A binder for this site on lysozyme faces a mixed chemical problem: a small nonpolar patch on a helix lies among charged and polar side chains. Covering the patch means displacing water from its neighbours too, and a charge that loses water generally needs a new partner.

The lysozyme target sequence is: MNKDKLREEIAEDEGCKFEIYLDHLGLPTYGIGHLVVEGDPEYGQPVGTSVDEERVRQVFNLDIAVTIEDCKILFDGFDDYPEECQHILANMMFNMGRPRLSKFVGMKSGIYAKDWNRAADEMVDSRWYDQVTNRAKRLVARMRALSEAE

The starting design, a 93-residue minibinder, is: MRKTPEEIIEEIERALPDLAASDDFEIEAEEEDDEVIKARVSFEKDGIRGELILFFDVEAPSQEEELSRREIDANGFEVPTGRGFRVKLLLER

The two are predicted to dock like this:
């Protein structure tokens, strides 16, 4: 896994704001897609509260570390997957979290069998694909490309 | 100042004295990358084996007070919920 490349990809997909705002579900968020959690010093602070660059960087690095750990928990043998597969899964995990990604049992089966086209078909057959279409199309194309690289 | 894995281990031991006193208690910590330290706390409590996986920014201040804050998870275990780290609880069944 190339963590610098992963950070760049996820930051591009999420964007970055230096203040607390409400996401599309009405949940308090800041930085690079960081959902405010009870342990955060920002918990309970009003929308529009400034969050400096250093804090945004720190929480993003922690969120990435948690995302990678959740991938290892959910996908047996994750460390041995092709690097591109690791990056695809980490992007999806960052976007939706472990509870939602755990429902992709068909994709998981395809990955275990190294049937990358099956994994990609299962990604397409999802509500996630309909909800984040441009990101999902890019990730599906990257998953299919694994079948060509062997 | 940059934290070391050894400093994180000491902070965890001081913040979790009940777990630290158990015979099955074990901490491993390592730099996950240049900016994050990952700690794994293995324990057995009330007959259930578990792990706390903690992630710390290397530039964060001392975490001992933060680690002492607790929240009850869905399985009834007390889990640290401080401001300078992230935590996952894993249970073996």
């Amino acid at each position: 896994m190339n963590k610098d490349k992963l950070r760049e990809e996820i930051a591009e997909d999420e964007g970055c704001k230096f203040e607390i705002y409400l996401d599309h579900l009405g949940l308090p968020t800041y930085g690079i897609g960081h959902l405010v959690v009870e342990g955060d010093p920002e918990y309970g602070q009003p929308v529009g509260t400034s969050v400096d660059e250093e804090r945004v960087r720190q929480v993003f690095n922690l969120d990435i570390a948690v995302t990678i750990e959740d991938c290892k928990i959910l996908f047996d043998g994750f460390d041995d997957y092709p690097e591109e597969c690791q990056h695809i899964l980490a992007n999806m995990m960052f976007n939706m979290g472990r509870p939602r990604l755990s429902k992709f049992v068909g994709m998981k089966s395809g990955i275990y069998a190294k049937d990358w086209n099956r994994a990609a078909d299962e990604m397409v057959d999802s509500r996630w694909y309909d909800q984040v279409t441009n990101r999902a199309k890019r990730l599906v194309a990257r998953m299919r490309a694994l079948s060509e690289a062997e | 100042m940059r934290k070391t894995p050894e400093e994180i281990i000491e902070e965890i031991e001081r913040a979790l004295p009940d777990l630290a006193a158990s015979d099955d208690f074990e901490i491993e910590a390592e730099e996950e990358d240049d900016e994050v330290i990952k700690a794994r706390v293995s324990f057995e409590k009330d007959g259930i084996r578990g792990e706390l996986i903690l992630f710390f920014d290397v530039e964060a201040p001392s975490q001992e007070e933060e680690l002492s804050r607790r929240e009850i998870d869905a399985n009834g275990f007390e889990v640290p919920t401080g401001r300078g780290f992230r935590v996952k609880l894993l249970l073996e069944r």

All structures and binding effects here come from computation rather than measurement. Residues belong to the binder unless marked as the target's or lysozyme's.

The binder lays a sheet against the helix, with V36, I53, F55 and L90 meeting the target between N61 and I73. Around them, E32, D33 and E35 pair with positive target residues, while K38, R86 and K88 pair with negative ones. Each trial is made from the baseline, the best design so far, and compared with it.

Trial 1 combines E32D and F55L. E32 makes a salt bridge and a backbone hydrogen bond with target K3, and F55, on strand 3, rests on target A65, V66 and E69. In this variant, the binder's predicted hold on the target is about unchanged, so the baseline stays. Leucine covers the same residues, which suggests that an aromatic ring is not essential. The shorter D32 hardly reaches target K3, but the binder shifts and D34 pairs with target K3 and R7, perhaps compensating. R86 loses its bridge to target D40.

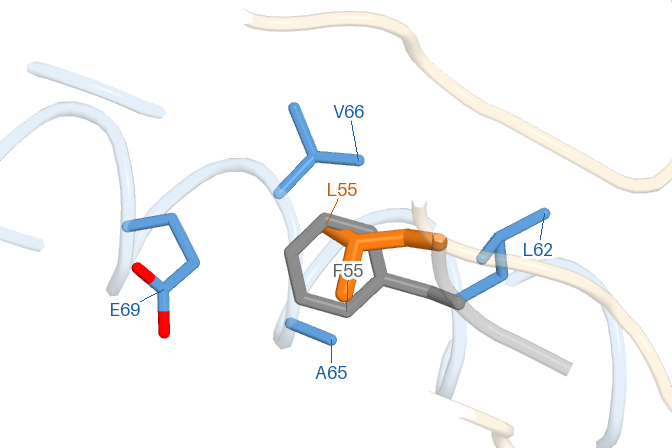
F55L is shown by target L62, A65, V66 and E69, with the old side chain gray, the new one orange and target residues blue. The close-ups each come from a single predicted structure, whose polar contacts are dashed; the description keeps to bonds found in a majority of the models.

Trial 2 makes F56E and D57E on strand 3, where F56 grazes target L62 and D57 lies against target Q58. What the pair does to predicted binding is weaken it greatly. No reliable bound arrangement emerges, so there are no new contacts to read. Exchanging an aromatic group for a charge may disturb the sheet, though the longer acid at 57 could also contribute.

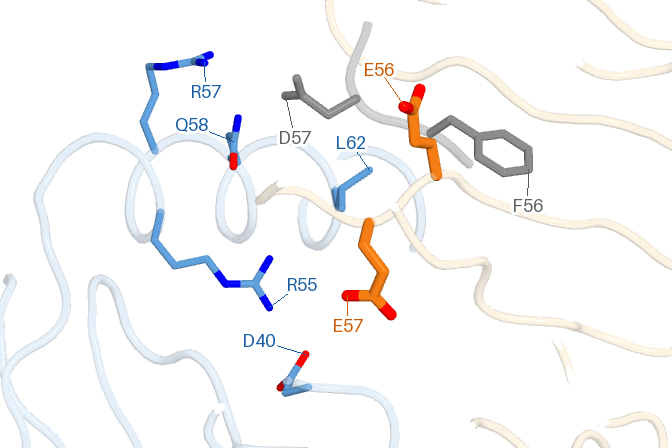
F56E and D57E are overlaid on the earlier pose, near target R55, R57, Q58 and L62.

Trial 3 pairs I53D with R83H. I53, on strand 3, leans on target E69, and the loop residue R83 lies over target G39 and P41. The computed change in binding is a large decrease, and the binder cannot be placed with confidence. An aspartate beside target E69 would plausibly repel it, although the histidine's effect cannot be separated out.

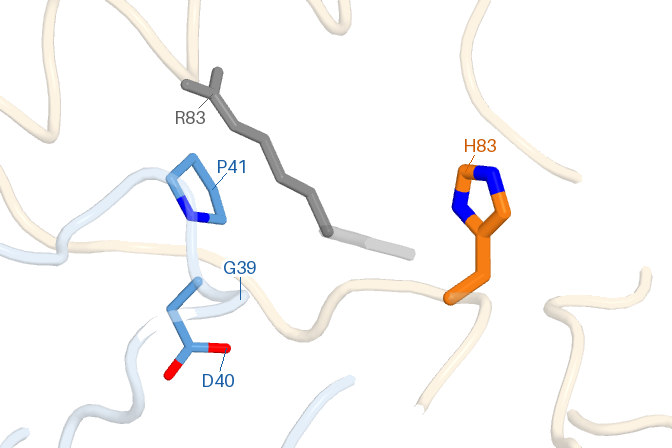
R83H is overlaid on the earlier pose, beside target G39, D40 and P41.

Trial 4 makes I53S and K88G. I53 touches target E69, while K88, on strand 6, lies against target D70 and forms a salt bridge with it, close to the like charge of target R98. For this variant, the predicted strength of binding shrinks sharply. Its position on the target is uncertain. Both replacements remove side-chain surface and glycine also removes a charge, so lost packing and pairing are likely causes.

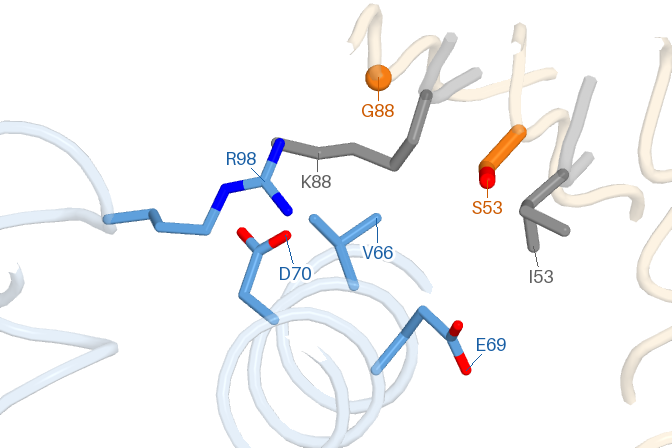
I53S and K88G appear with target V66, E69, D70 and R98.

Trial 5 introduces E71K on strand 4 and G82T in a loop. E71 has no lasting target contact, and G82 only brushes target G39. Basically, the pair pushes predicted binding downward. Neither new residue engages the target steadily, but the binder shifts and R86 loses its bridge to target D40. The loop may need glycine's backbone freedom, though the contacts do not establish that.

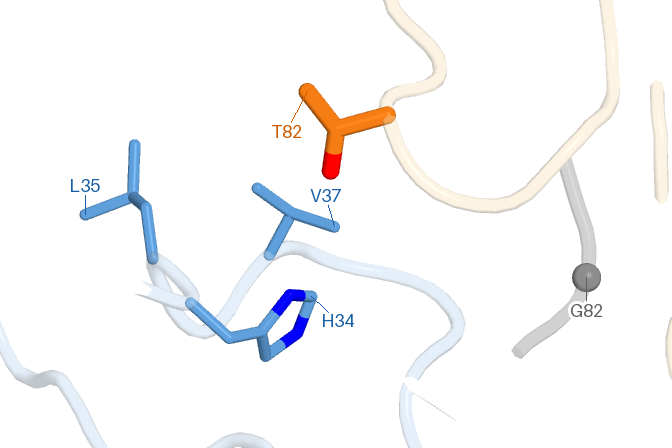
G82T is shown near target H34, L35 and V37, with the old binder overlaid on the new pose.

Trial 6 combines F55N with L90A. F55 covers target A65, V66 and E69, and L90, on strand 6, meets target I73. In this variant, the modelled hold on the target is far weaker, with no dependable placement. A polar amide and a small methyl group probably cover the helix poorly compared with the large nonpolar groups they replace.

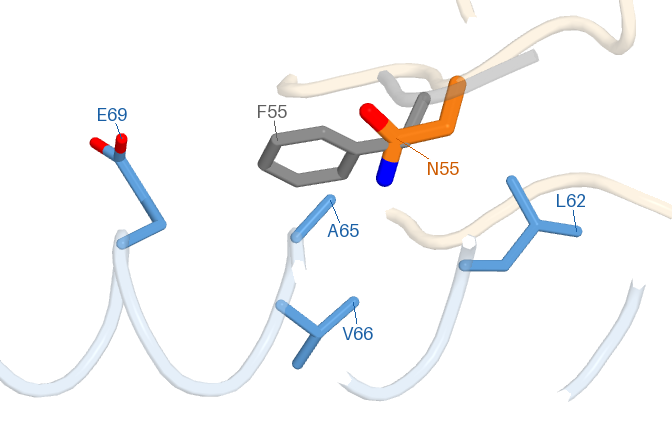
F55N is overlaid on the earlier pose, by target L62, A65, V66 and E69.

Trial 7 makes two loop replacements, E35N and V58K. E35 forms a salt bridge with target R57 and a hydrogen bond with target N61, whereas V58 has no steady partner. What these do to predicted binding is strengthen it, and both enter the baseline. N35 simply rests against target N61, and K58 makes no lasting contact. The contacts do not explain the gain, but they show that this salt bridge can be spared.

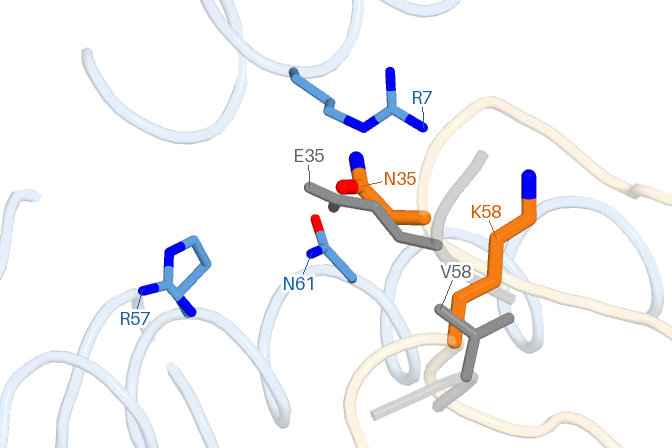
E35N and V58K appear with target R7, R57 and N61.

Trial 8 makes E51T on strand 3 and G84N in a loop. E51 has no steady target contact, and G84 skims target Q58 and L62. The computed change in binding is an increase, so both are carried forward. N84 hydrogen-bonds to target Q58, and although T51 finds no partner, R40 now pairs with target E69. Removing the acid at 51 may free R40, so either replacement could be helping.

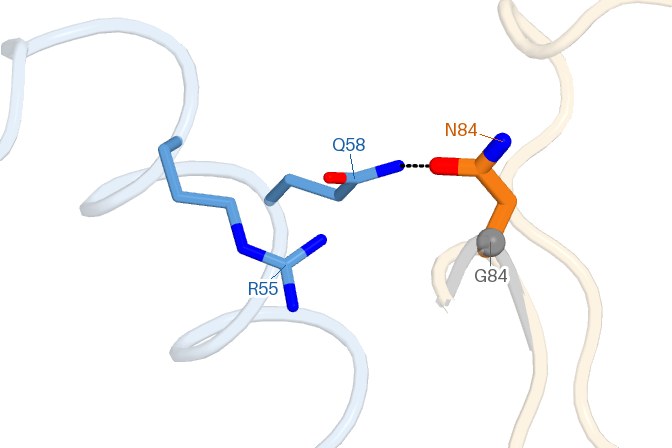
G84N is shown with target R55 and Q58.

Trial 9 tests R40N and R86W. R40, on strand 2, pairs with target E69. R86, on strand 6, bridges to target D40 and lies across target L62 and V66, near the positive target R55. For this variant, the expected strength of binding shrinks. N40 loses steady contact, while W86 covers target V59, L62 and V66 and hydrogen-bonds to target D63. The tryptophan's contacts apparently do not repay the lost salt bridges.

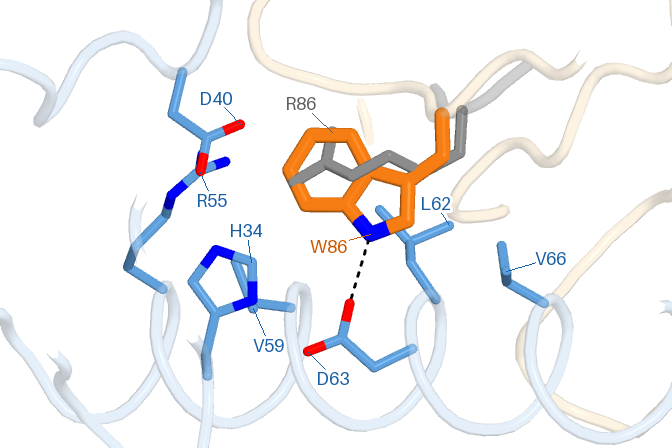
R86W is shown among target D40, R55, V59, L62, D63 and V66.

Trial 10 combines F55D and K88R, changing the ring over target A65, V66 and E69 and the lysine paired with target D70. Basically, this pushes predicted binding far downward and leaves the bound geometry unresolved. Arginine keeps the positive charge, so suspicion falls more on aspartate, which would sit on nonpolar surface beside an acid.

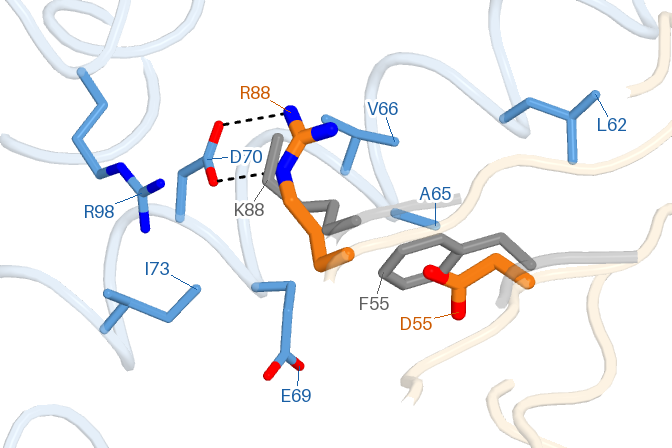
F55D and K88R appear with target A65, V66, E69, D70 and R98.

Trial 11 makes G82A and K88H. G82 lightly touches target G39, and K88 bridges to target D70. In this variant, the predicted hold on the target is much weaker. A82 grazes target G39 and R55, and T81 gains contact with target V37. H88 rests on target E69 and hydrogen-bonds to target D70, but the salt bridge is gone. A mostly neutral histidine may be a poor substitute for lysine, though losing the loop glycine could also matter.

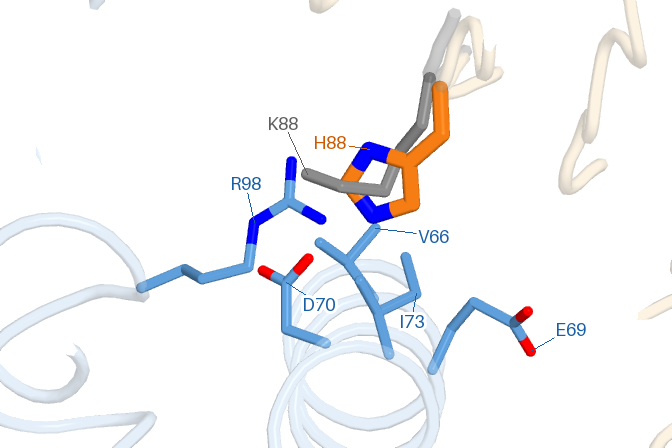
K88H is shown with target V66, E69, D70, I73 and R98.

Trial 12 replaces neighbouring rings with F55R and F56N. F55 sits on target A65, V66 and E69, while F56 just reaches target L62. What this does to computed binding is weaken it severely, and no trustworthy complex results. Arginine might seem a partner for target E69, but any attraction is probably outweighed by making both positions polar.

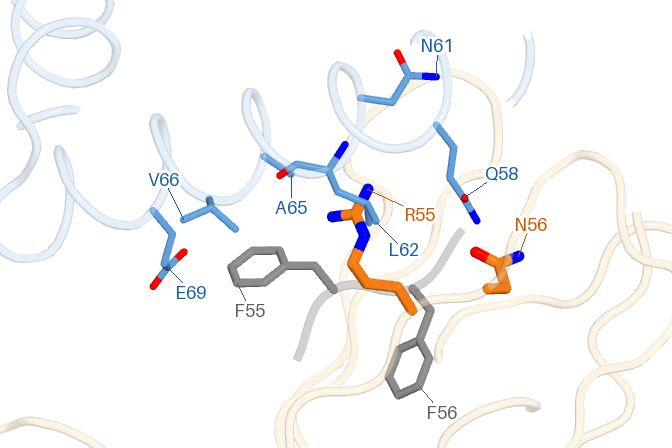
F55R and F56N are overlaid on the earlier pose, near target L62, A65, V66 and E69.

Trial 13 pairs F55D with D57T. F55 covers the nonpolar patch, and in this baseline D57 both touches and hydrogen-bonds to target Q58. The predicted change in binding is a large decrease, without a reliable placement. Burying an acid at 55 is again a plausible cause, and threonine may also give up the hydrogen bond.

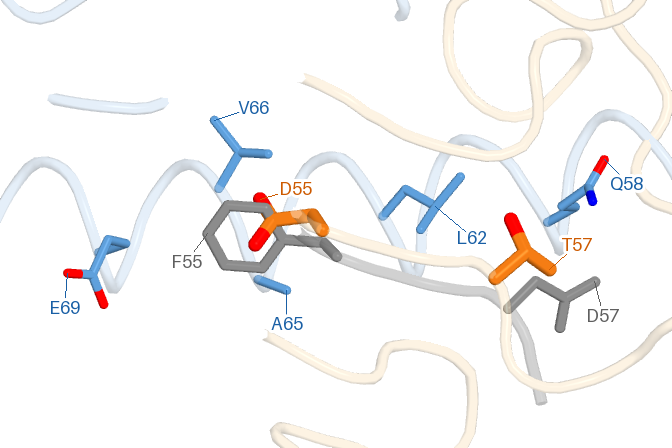
F55D and D57T are overlaid on the earlier pose, by target Q58, A65, V66 and E69.

Trial 14 makes K38G and R83Y. K38, on strand 2, pairs with target E69 near target K72. R83 rests on target P41 and makes a backbone hydrogen bond with target R55, despite their like charges. For this variant, the modelled strength of binding shrinks greatly. G38 has no steady contact, and Y83 only skims its surroundings. The binder shifts, and D57 and N84 both lose their hydrogen bonds to target Q58, suggesting that one or both old residues help to position the sheet.

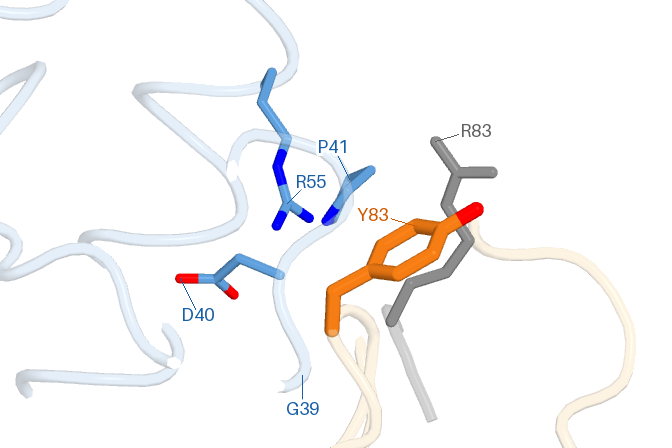
R83Y is shown with target G39, D40, P41 and R55.

Trial 15 introduces F56Y and T81K. F56 grazes target L62, and the loop residue T81 grazes target G39. Basically, the pair pushes predicted binding upward, and both join the baseline. Y56 still only brushes target L62, while K81 lightly touches target E38 and G39. Lysine may benefit from that acidic loop without forming a salt bridge, and tyrosine preserves the ring, but such faint contacts leave the cause open.

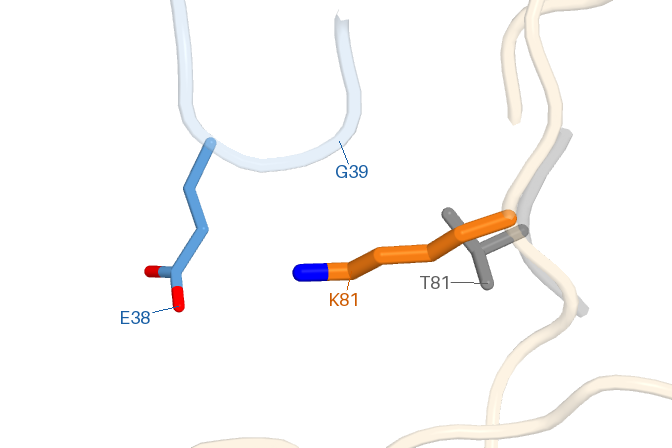
T81K is shown beside target E38 and G39.

Trial 16 makes D33K and K81T. D33, on strand 1, bridges to target R7, and K81 skims target E38 and G39. In this variant, the computed hold on the target is far weaker, and the binder has no well-defined position. Earlier baselines tolerate threonine at 81, so the likelier cause is the charge reversal, which would put lysine near target K3 and R7.

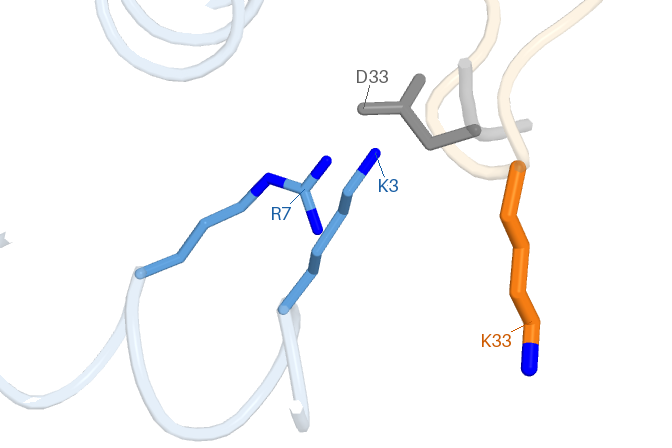
D33K is shown with target K3 and R7.

Trial 17 combines F55N and N84S. F55 lies on target A65, V66 and E69, and N84 hydrogen-bonds to target Q58. What these do to predicted binding is weaken it greatly, leaving no dependable structure to inspect. The result fits a need for nonpolar surface at 55, although serine may also be too short to reach target Q58.

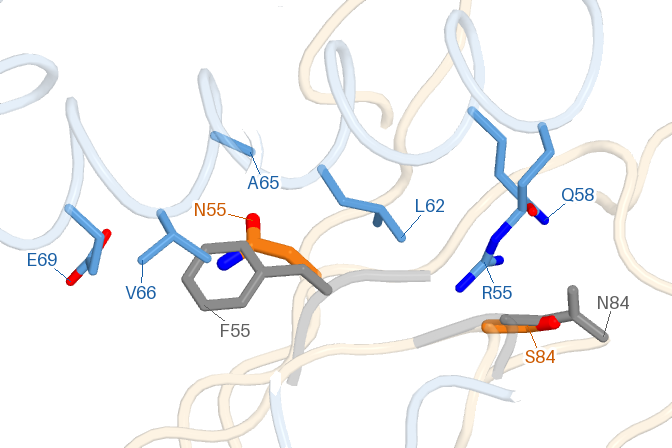
F55N and N84S appear with target Q58, L62, A65, V66 and E69.

Trial 18 makes I53V and K88Q, at residues that respectively lean on target E69 and bridge to target D70. The predicted change in binding is a large decrease. V53 still touches target E69, while Q88 keeps only a hydrogen bond to target D70. As with histidine, a hydrogen bond seems not to replace the charge pair, though valine's smaller size may contribute.

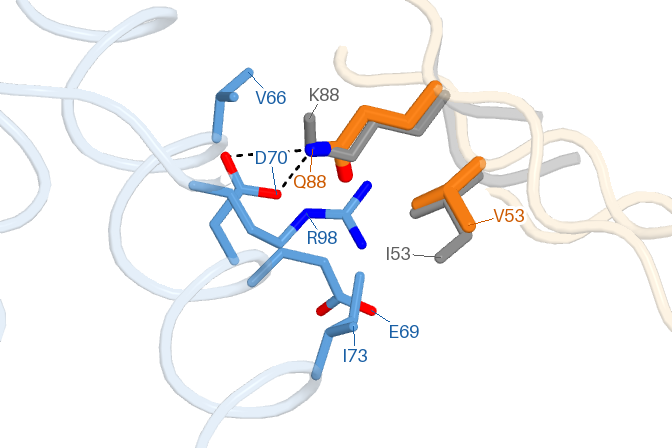
I53V and K88Q appear with target V66, E69, D70, I73 and R98.

The best design overall is the one from trial 15, carrying E35N, E51T, F56Y, V58K, T81K and G84N. Its interface is modelled with confidence, and it is predicted to bind far better than the start.

Its sequence is: MRKTPEEIIEEIERALPDLAASDDFEIEAEEEDDNVIKARVSFEKDGIRGTLILFYDKEAPSQEEELSRREIDANGFEVPKGRNFRVKLLLER

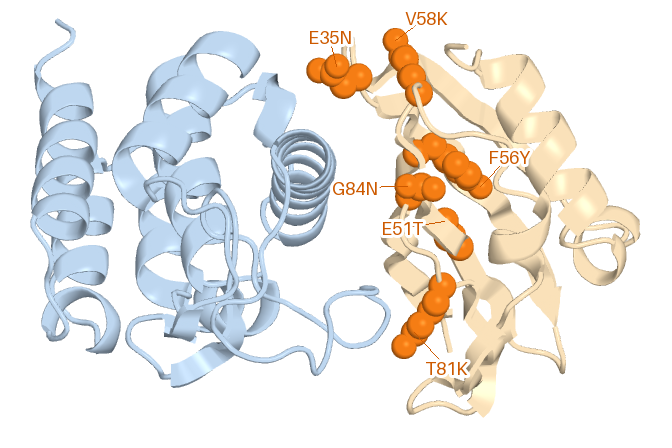
The whole final complex shows lysozyme in pale blue and the binder in pale orange, with side chains that differ from the start as orange spheres.

The predictions favor a nonpolar centre with matched charges around it. Position 55 suits phenylalanine, or apparently leucine, over target A65 and V66, supported by V36, I53 and L90 along the helix. Positive side chains belong opposite the target's acids: K38 and R40 by target E69, R86 by target D40, and K88 by target D70. Acids around 32 and 33 suit target K3 and R7, while D57 and N84 supply hydrogen bonds to target Q58. The favored design also keeps R83 and an aromatic residue at 56, and has N35, T51, K58 and K81, though paired replacements leave their individual contributions uncertain.

The predictions argue against polar or charged residues at 53 and 55, neutral residues at 88, a positive charge at 33 and, more tentatively, replacing G82. They favor keeping the central packing and its neighbouring salt bridges intact while seeking gains around the rim.